Designing a minibinder for a bacterial TRASH domain-containing protein

The target is a bacterial TRASH domain-containing protein: MLVKPLIYLLVGFLIYTAYQIIKQALTKNSTPPPEKTSRGEEMLLDPECGTYIPRNGAIKAQVKGSTHYFCSAECRDKYLNRS

The starting minibinder is: SAYEKMVSIVTETMIKLLLIRDAANNKINEAKNMPLPEEEIKEIVKKAITSLLTLTIMAIEKIIKILEEEGDYEEDIEFAEEIKEMLKALRAAN

In silico complex, binder last:
């Protein structure tokens, strides 16, 4: 019963965030001043699921001397179990 | 509880969608200040939308797994599967 509202909320939030990205891409206005704390702007590829995620939201792990980034602990754990 | 796990999945996913939005908008703003490659902005948007869809699909898959373990939620599972397939189609079309 309460599952459908959760899924609607998630999908609605997806649409909201996608709309905001598209709106920014179509805007011709000059950029607002950047905040000093924008250091997580780099988009990093999760090798397990193929998702790009910013550094400030990524989970870091070392695998055989290589640093890898993951969108979630689940992806990190799955990747580590393969190696 | 199972419901608390599902709420946690949704909440965590929503935070990641916001992080992707913020990072994408910052990159778009930087591209506007450079010599004008409209294709760079399109690529930023395309990658961001793909990431939003992928994270949402993964969240729905986790919810479906929890519902399968609980039993008696076959209607809810069917609904979630339909939403998941719609999102996968949108990702493929992106």
């Amino acid at each position: 019963m309460l599952v459908k509202p959760l899924i609607y909320l998630l999908v609605g939030f997806l649409i909201y965030t996608a709309y905001q990205i598209i709106k920014q891409a179509l805007t011709k206005n000059s950029t607002p001043p950047p905040e000093k704390t924008s250091r997580g702007e780099e988009m990093l590829l999760d090798p397990e699921c193929g998702t790009y995620i910013p550094r400030n939201g990524a989970i870091k792990a070392q695998v055989k001397g290589s640093t890898h980034y993951f969108c979630s602990a689940e992806c990190r754990d799955k990747y580590l179990n393969r190696s | 509880s199972a419901y608390e796990k599902m709420v946690s999945i949704v909440t965590e996913t929503m935070i990641k969608l916001l992080l992707i939005r913020d990072a994408a908008n910052n990159k778009i703003n930087e591209a506007k200040n450079m010599p004008l490659p409209e294709e760079e902005i399109k690529e930023i948007v395309k990658k961001a939308i793909t990431s939003l869809l992928t994270l949402t699909i993964m969240a729905i898959e986790k919810i479906i797994k929890i519902l399968e373990e609980e039993g008696d939620y076959e209607e809810d599972i069917e609904f979630a599967e339909e939403i998941k397939e719609m999102l996968k189609a949108l990702r493929a079309a992106n």

All structures and binding changes described here are computational predictions, not experimental observations.

Q: What does I60M, in the binder's second helix, do to the starting design?

A: Predicted binding stays about the same, so the starting design remains the current lead. I60 only grazes target L10, whereas methionine rests against target I7. Meanwhile, binder Y3 loses target L6 and binder L87 loses target L14, which may offset the new contact.

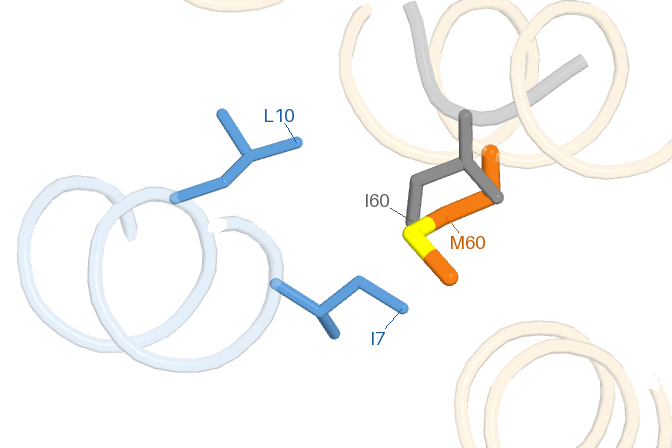
I60M near target I7 and L10, with the old side chain in gray, the new one in orange and target residues in blue. Only one of the repeated predictions is pictured each time, with dashes for its possible hydrogen bonds; a bond that most other predictions lack is treated as absent in the text.

Q: How does the polar substitution L52Q, in the same helix, fare?

A: It is predicted to improve binding, and this mutant becomes the current lead. Leucine lies against target L14, T17, A18 and I21, and glutamine trades that packing for a hydrogen bond to T17. Binder I20 also gains target I53 and binder A23 gains target E41, while binder L87 loses target L14. A plausible reading is that the threonine hydroxyl, set in an otherwise greasy patch, is better served by a polar partner.

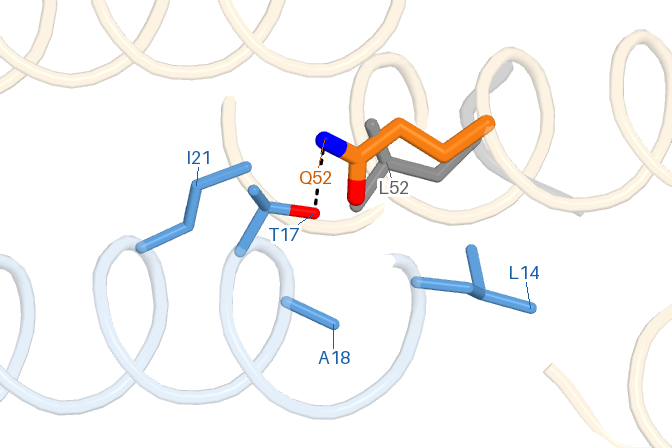
L52Q with target L14, T17, A18 and I21.

Q: What happens with K62H, farther along the second helix?

A: This substitution is predicted to impair binding and is dropped. K62 forms a salt bridge with target E74 in the starting design and still brushes it in the current lead, but histidine has no lasting contact with the target. Being shorter and mostly uncharged, it probably gives up a useful attraction to the glutamate.

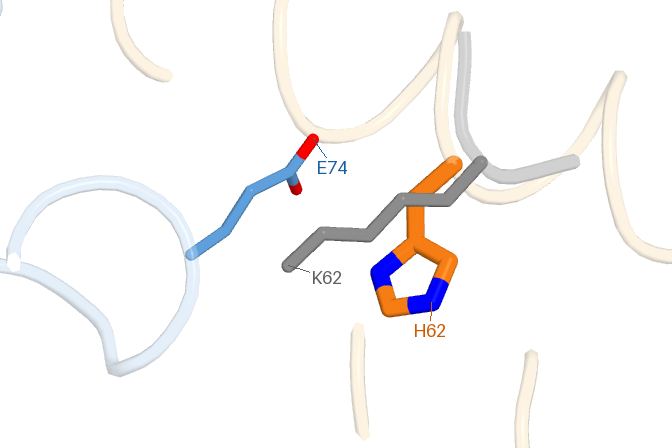
K62H with target E74.

Q: Does L18S, in the first helix, change anything?

A: It makes little difference to predicted binding, and leucine stays. Both side chains touch target F13, and in the mutant binder R21 also reaches target T17. This position seems not to need a large hydrophobic residue, perhaps because binder M14 and L17 also cover the aromatic ring.

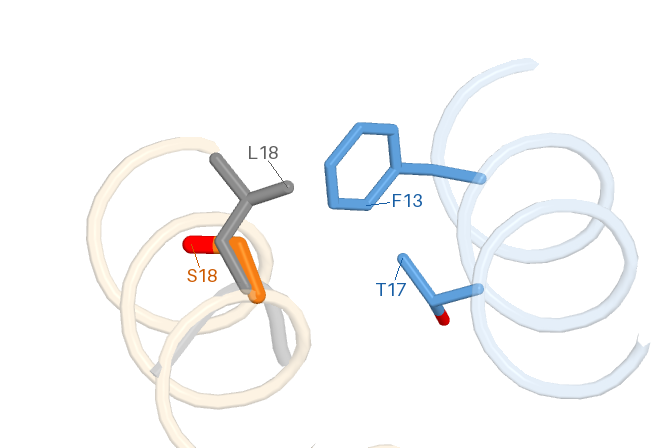
L18S with target F13 and T17.

Q: What follows when S51G removes a side chain from the second helix?

A: Binding is predicted to be impaired, so serine is retained. Binder S51 sits against target strand residues T51 and Y52 and hydrogen bonds to the Y52 backbone. Glycine has no hydroxyl to offer and hardly reaches either residue. Binder K16 and I20 also lose target I53. Binder E30 no longer lies near the like-charged target E41, but any relief is apparently too small to compensate.

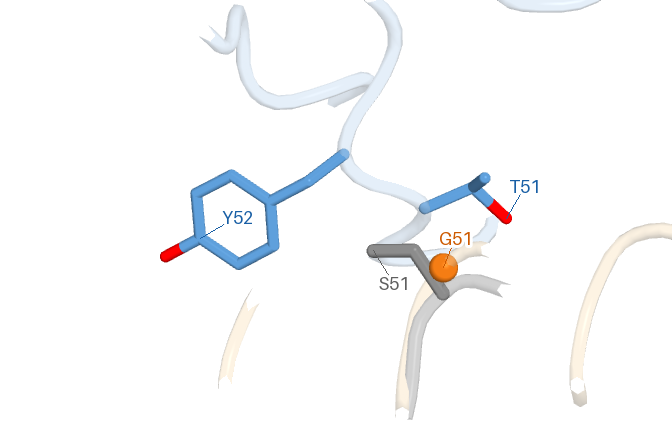
S51G with target T51 and Y52.

Q: What is the effect of D76L in the third helix?

A: The mutant is predicted to bind about as well as the current lead and is not kept. Aspartate touches target V3, while leucine touches both V3 and K4. However, the salt bridge from binder E75 to target K4 disappears, as does the contact of binder I49 with target A18, so gains and losses may cancel.

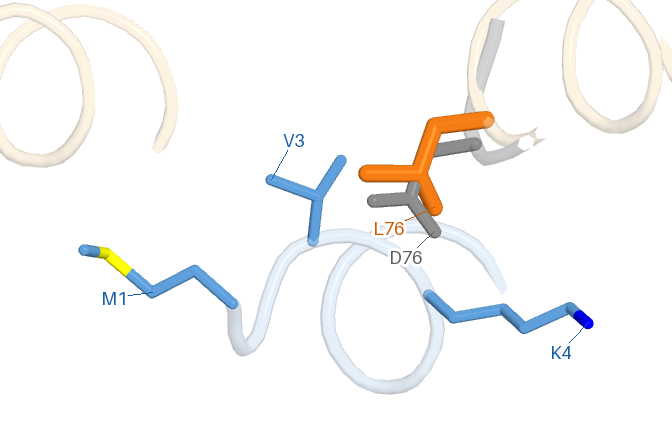
D76L with target M1, V3 and K4.

Q: Back at binder position 51, what does S51L do?

A: It is predicted to impair binding, and S51 stays. Despite its size, leucine finds no stable partner, forfeiting serine's contacts with target T51 and Y52, including the hydrogen bond. Binder K16 and I20 come away from target I53, and K16 loses its bond to the backbone of target C71. Together with the glycine result, this suggests that the site favors a small side chain able to hydrogen bond to the strand.

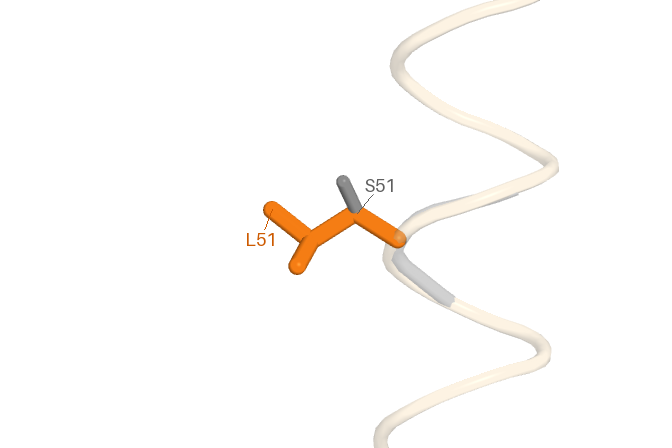
S51L, with the old binder laid onto the new pose and no target residue near enough to be drawn.

Q: How does K47I, also in the second helix, compare with the current lead?

A: Predicted binding improves, and the current lead now carries K47I along with L52Q. Lysine and isoleucine both lean on target Y52, but a branched, uncharged side chain may suit the aromatic ring better. Changes elsewhere could contribute too. Binder L19 gains target N56, binder K62 settles against target E74, and binder E30 is no longer close to the negative charge of target E41, although binder N26 also loses touch with E41.

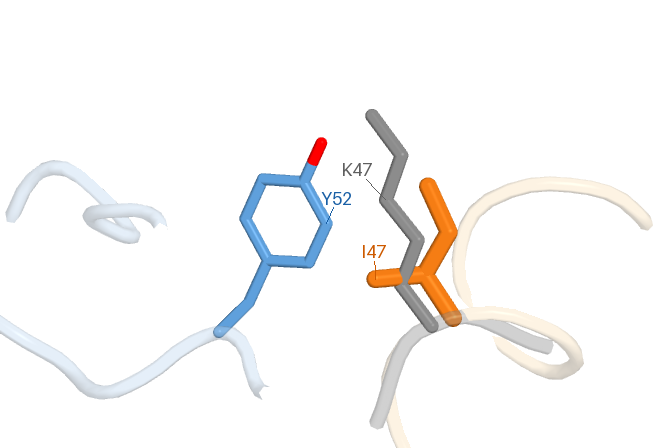
K47I with target Y52.

Q: What if E75Q removes a charge from the third helix?

A: Predicted binding is essentially unchanged, and glutamate is kept. E75 forms a salt bridge with target K4, whereas glutamine makes no persistent contact. Binder L19 also loses target N56. The salt bridge appears to add little, as is common for ion pairs that compete with water.

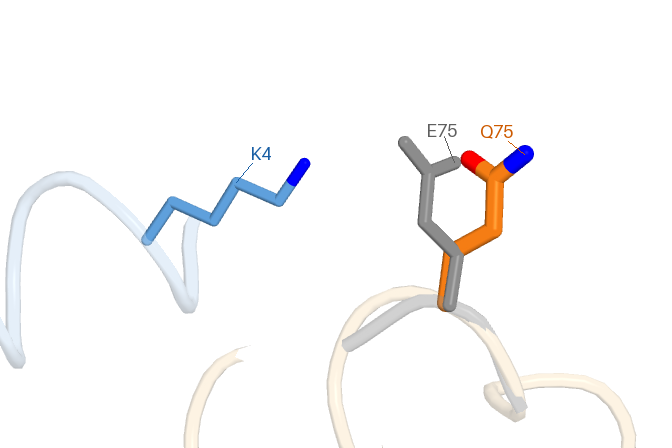
E75Q with target K4.

Q: What comes of L19V in the first helix?

A: It is predicted to impair binding greatly and is discarded. Leucine spans target P54 and N56, but the shorter valine reaches only P54. Binder K16 and I20 lose target I53, and binder A23 loses target M43, though K16 gains packing against target C71. Since the N56 contact also vanishes in E75Q at no clear cost, the wider loosening around the target's strands is the likelier cause.

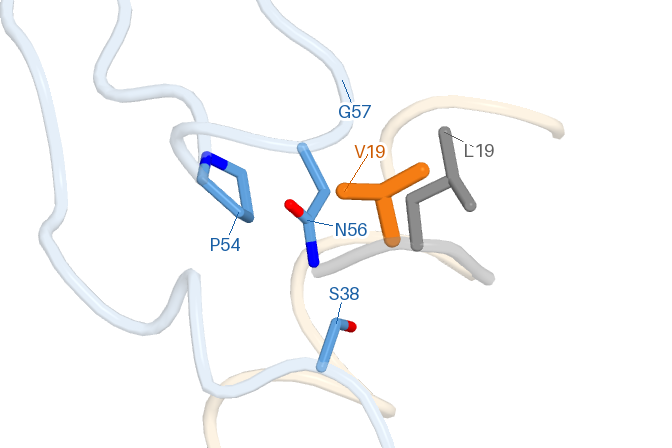
L19V with target S38, P54, N56 and G57.

Q: One helical turn along, how does A23L fare?

A: Binding is predicted to be much impaired, so alanine stays. A23 fits against target M43 and P54. Leucine keeps both and adds target E41, yet binder K16 and I20 lose target I53. The extra bulk may prop the helix away from the strands, so that a local gain costs contacts farther off.

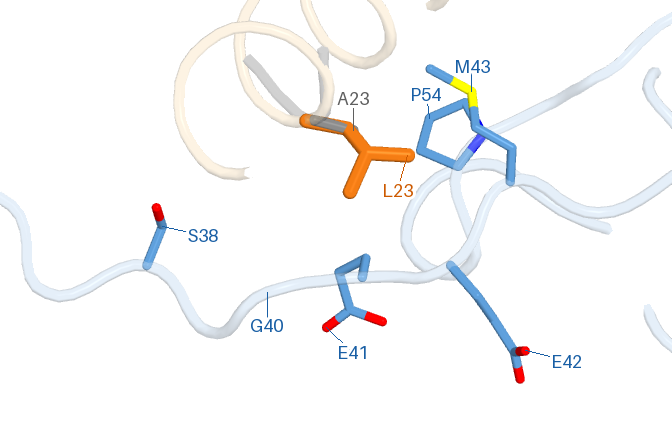
A23L with target S38, G40, E41, E42, M43 and P54.

Q: Does T56V, which swaps a hydroxyl for a methyl group in the second helix, matter?

A: The predicted effect on binding is neutral, and threonine remains. Both residues nestle against target L10 and L14, probably because their shapes are so alike. Binder L19 loses target P54 and N56, and binder A23 loses target M43, without an evident penalty. That hints that the I53 contacts, which survive here, are the more important loss in L19V.

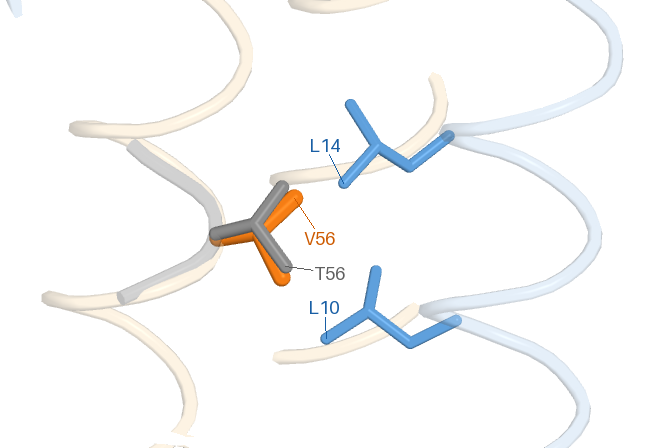
T56V with target L10 and L14.

Q: What does A23E, placing a charge in the first helix, bring?

A: This mutant is predicted to impair binding severely and is set aside. Glutamate keeps alanine's contact with target M43, exchanges target P54 for G40, and hydrogen bonds to the backbone of target E41. Once again, binder K16 and I20 part from target I53. With a greasy and a charged replacement both faring badly, size looks like the shared problem.

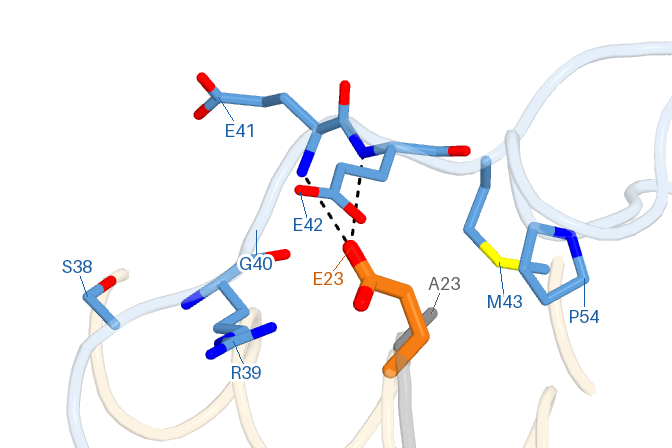
A23E with target S38 through M43, and P54.

Q: Returning to binder position 60, what about I60L?

A: Predicted binding holds level, leaving the current lead in place. Like methionine earlier, leucine meets target I7, where isoleucine only skims target L10. Binder L87 regains target L14, while binder I83 loses target I7. The position seems to accept these similarly sized hydrophobic residues about equally.

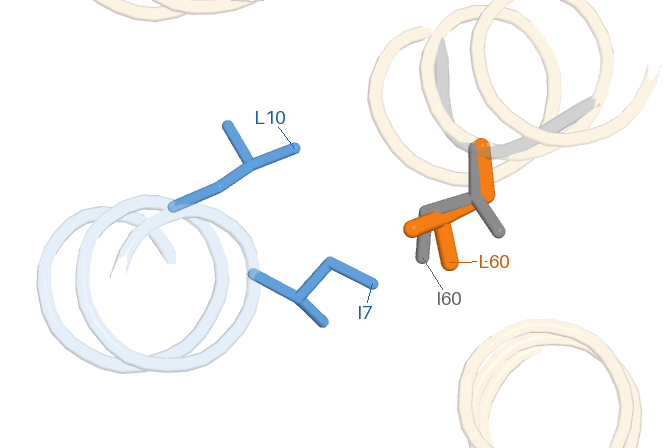
I60L with target I7 and L10.

Q: How does the design respond to D22N in the first helix?

A: The substitution is predicted to improve binding and joins L52Q and K47I in the current lead. Aspartate has no regular target partner, while asparagine makes glancing contact with target E41, and binder N26 returns to that glutamate. Removing a negative charge probably lets this part of the helix approach E41 more comfortably.

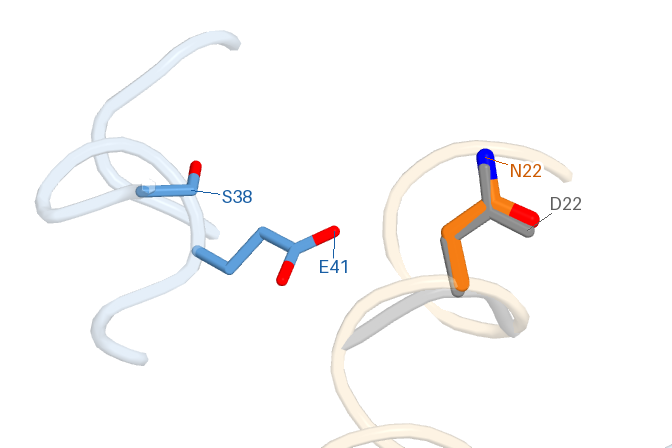
D22N with target S38 and E41.

Q: What does R21M do at the neighboring position?

A: No clear change in binding is predicted, and arginine is retained. R21 lies along target Q20 and I21 and hydrogen bonds to Q20. Methionine gives up the bond but keeps the packing and adds target T17. Binder N29 switches its hydrogen bond from target Q24 to the backbone of target T31, and binder T54 gains target T51. The added contacts may balance the lost bonds.

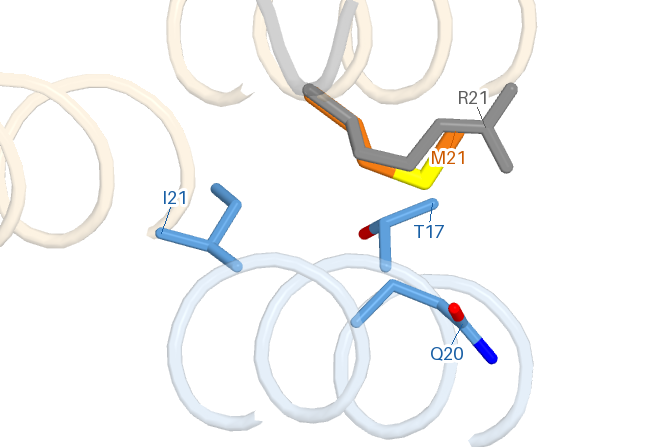
R21M with target T17, Q20 and I21.

The best design overall carries D22N, K47I and L52Q. It is predicted to bind far better than the starting design, and its interface is modelled with confidence.

Its sequence is: SAYEKMVSIVTETMIKLLLIRNAANNKINEAKNMPLPEEEIKEIVKIAITSQLTLTIMAIEKIIKILEEEGDYEEDIEFAEEIKEMLKALRAAN

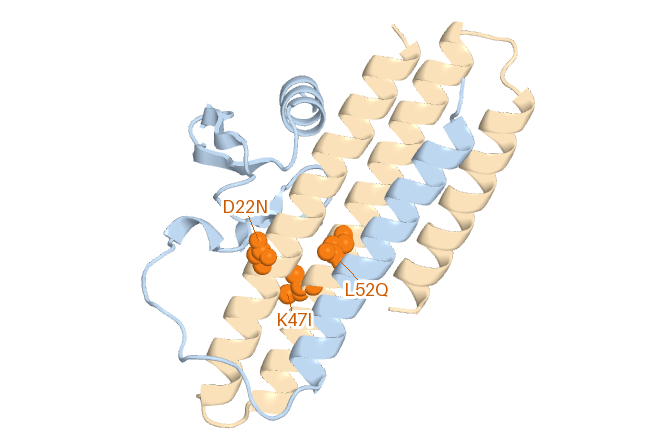
The whole final complex, with the target in pale blue, the binder in pale orange and side chains that differ from the start as orange spheres.

For this target, the predictions favor a binder that holds both the long N-terminal helix and the strand region. Along that helix, hydrophobic binder residues such as V10, M14, L17 and F79 cover target L6, I7, L10, F13 and L14, though no mutant tests them directly. Within this greasy surface, binder position 52 does better with a glutamine that can hydrogen bond to target T17.

Around the strands, the favored binder residues are isoleucine at 47 against target Y52, a small hydrogen-bonding serine at 51, leucine at 19 and a compact alanine at 23. Charge also appears to count, with neutral asparagine preferred at binder position 22 near target E41, and lysine at 62 facing target E74. Binder positions 18, 21, 56, 60, 75 and 76 tolerate the substitutions tried, without a predicted gain.

In the binder, the predictions argue against enlarging A23, shortening L19 to valine, stripping the hydroxyl from S51 or replacing K62 with histidine. Above all, they favor keeping binder K16 and I20 against target I53, since every mutant that breaks those contacts is predicted to impair binding.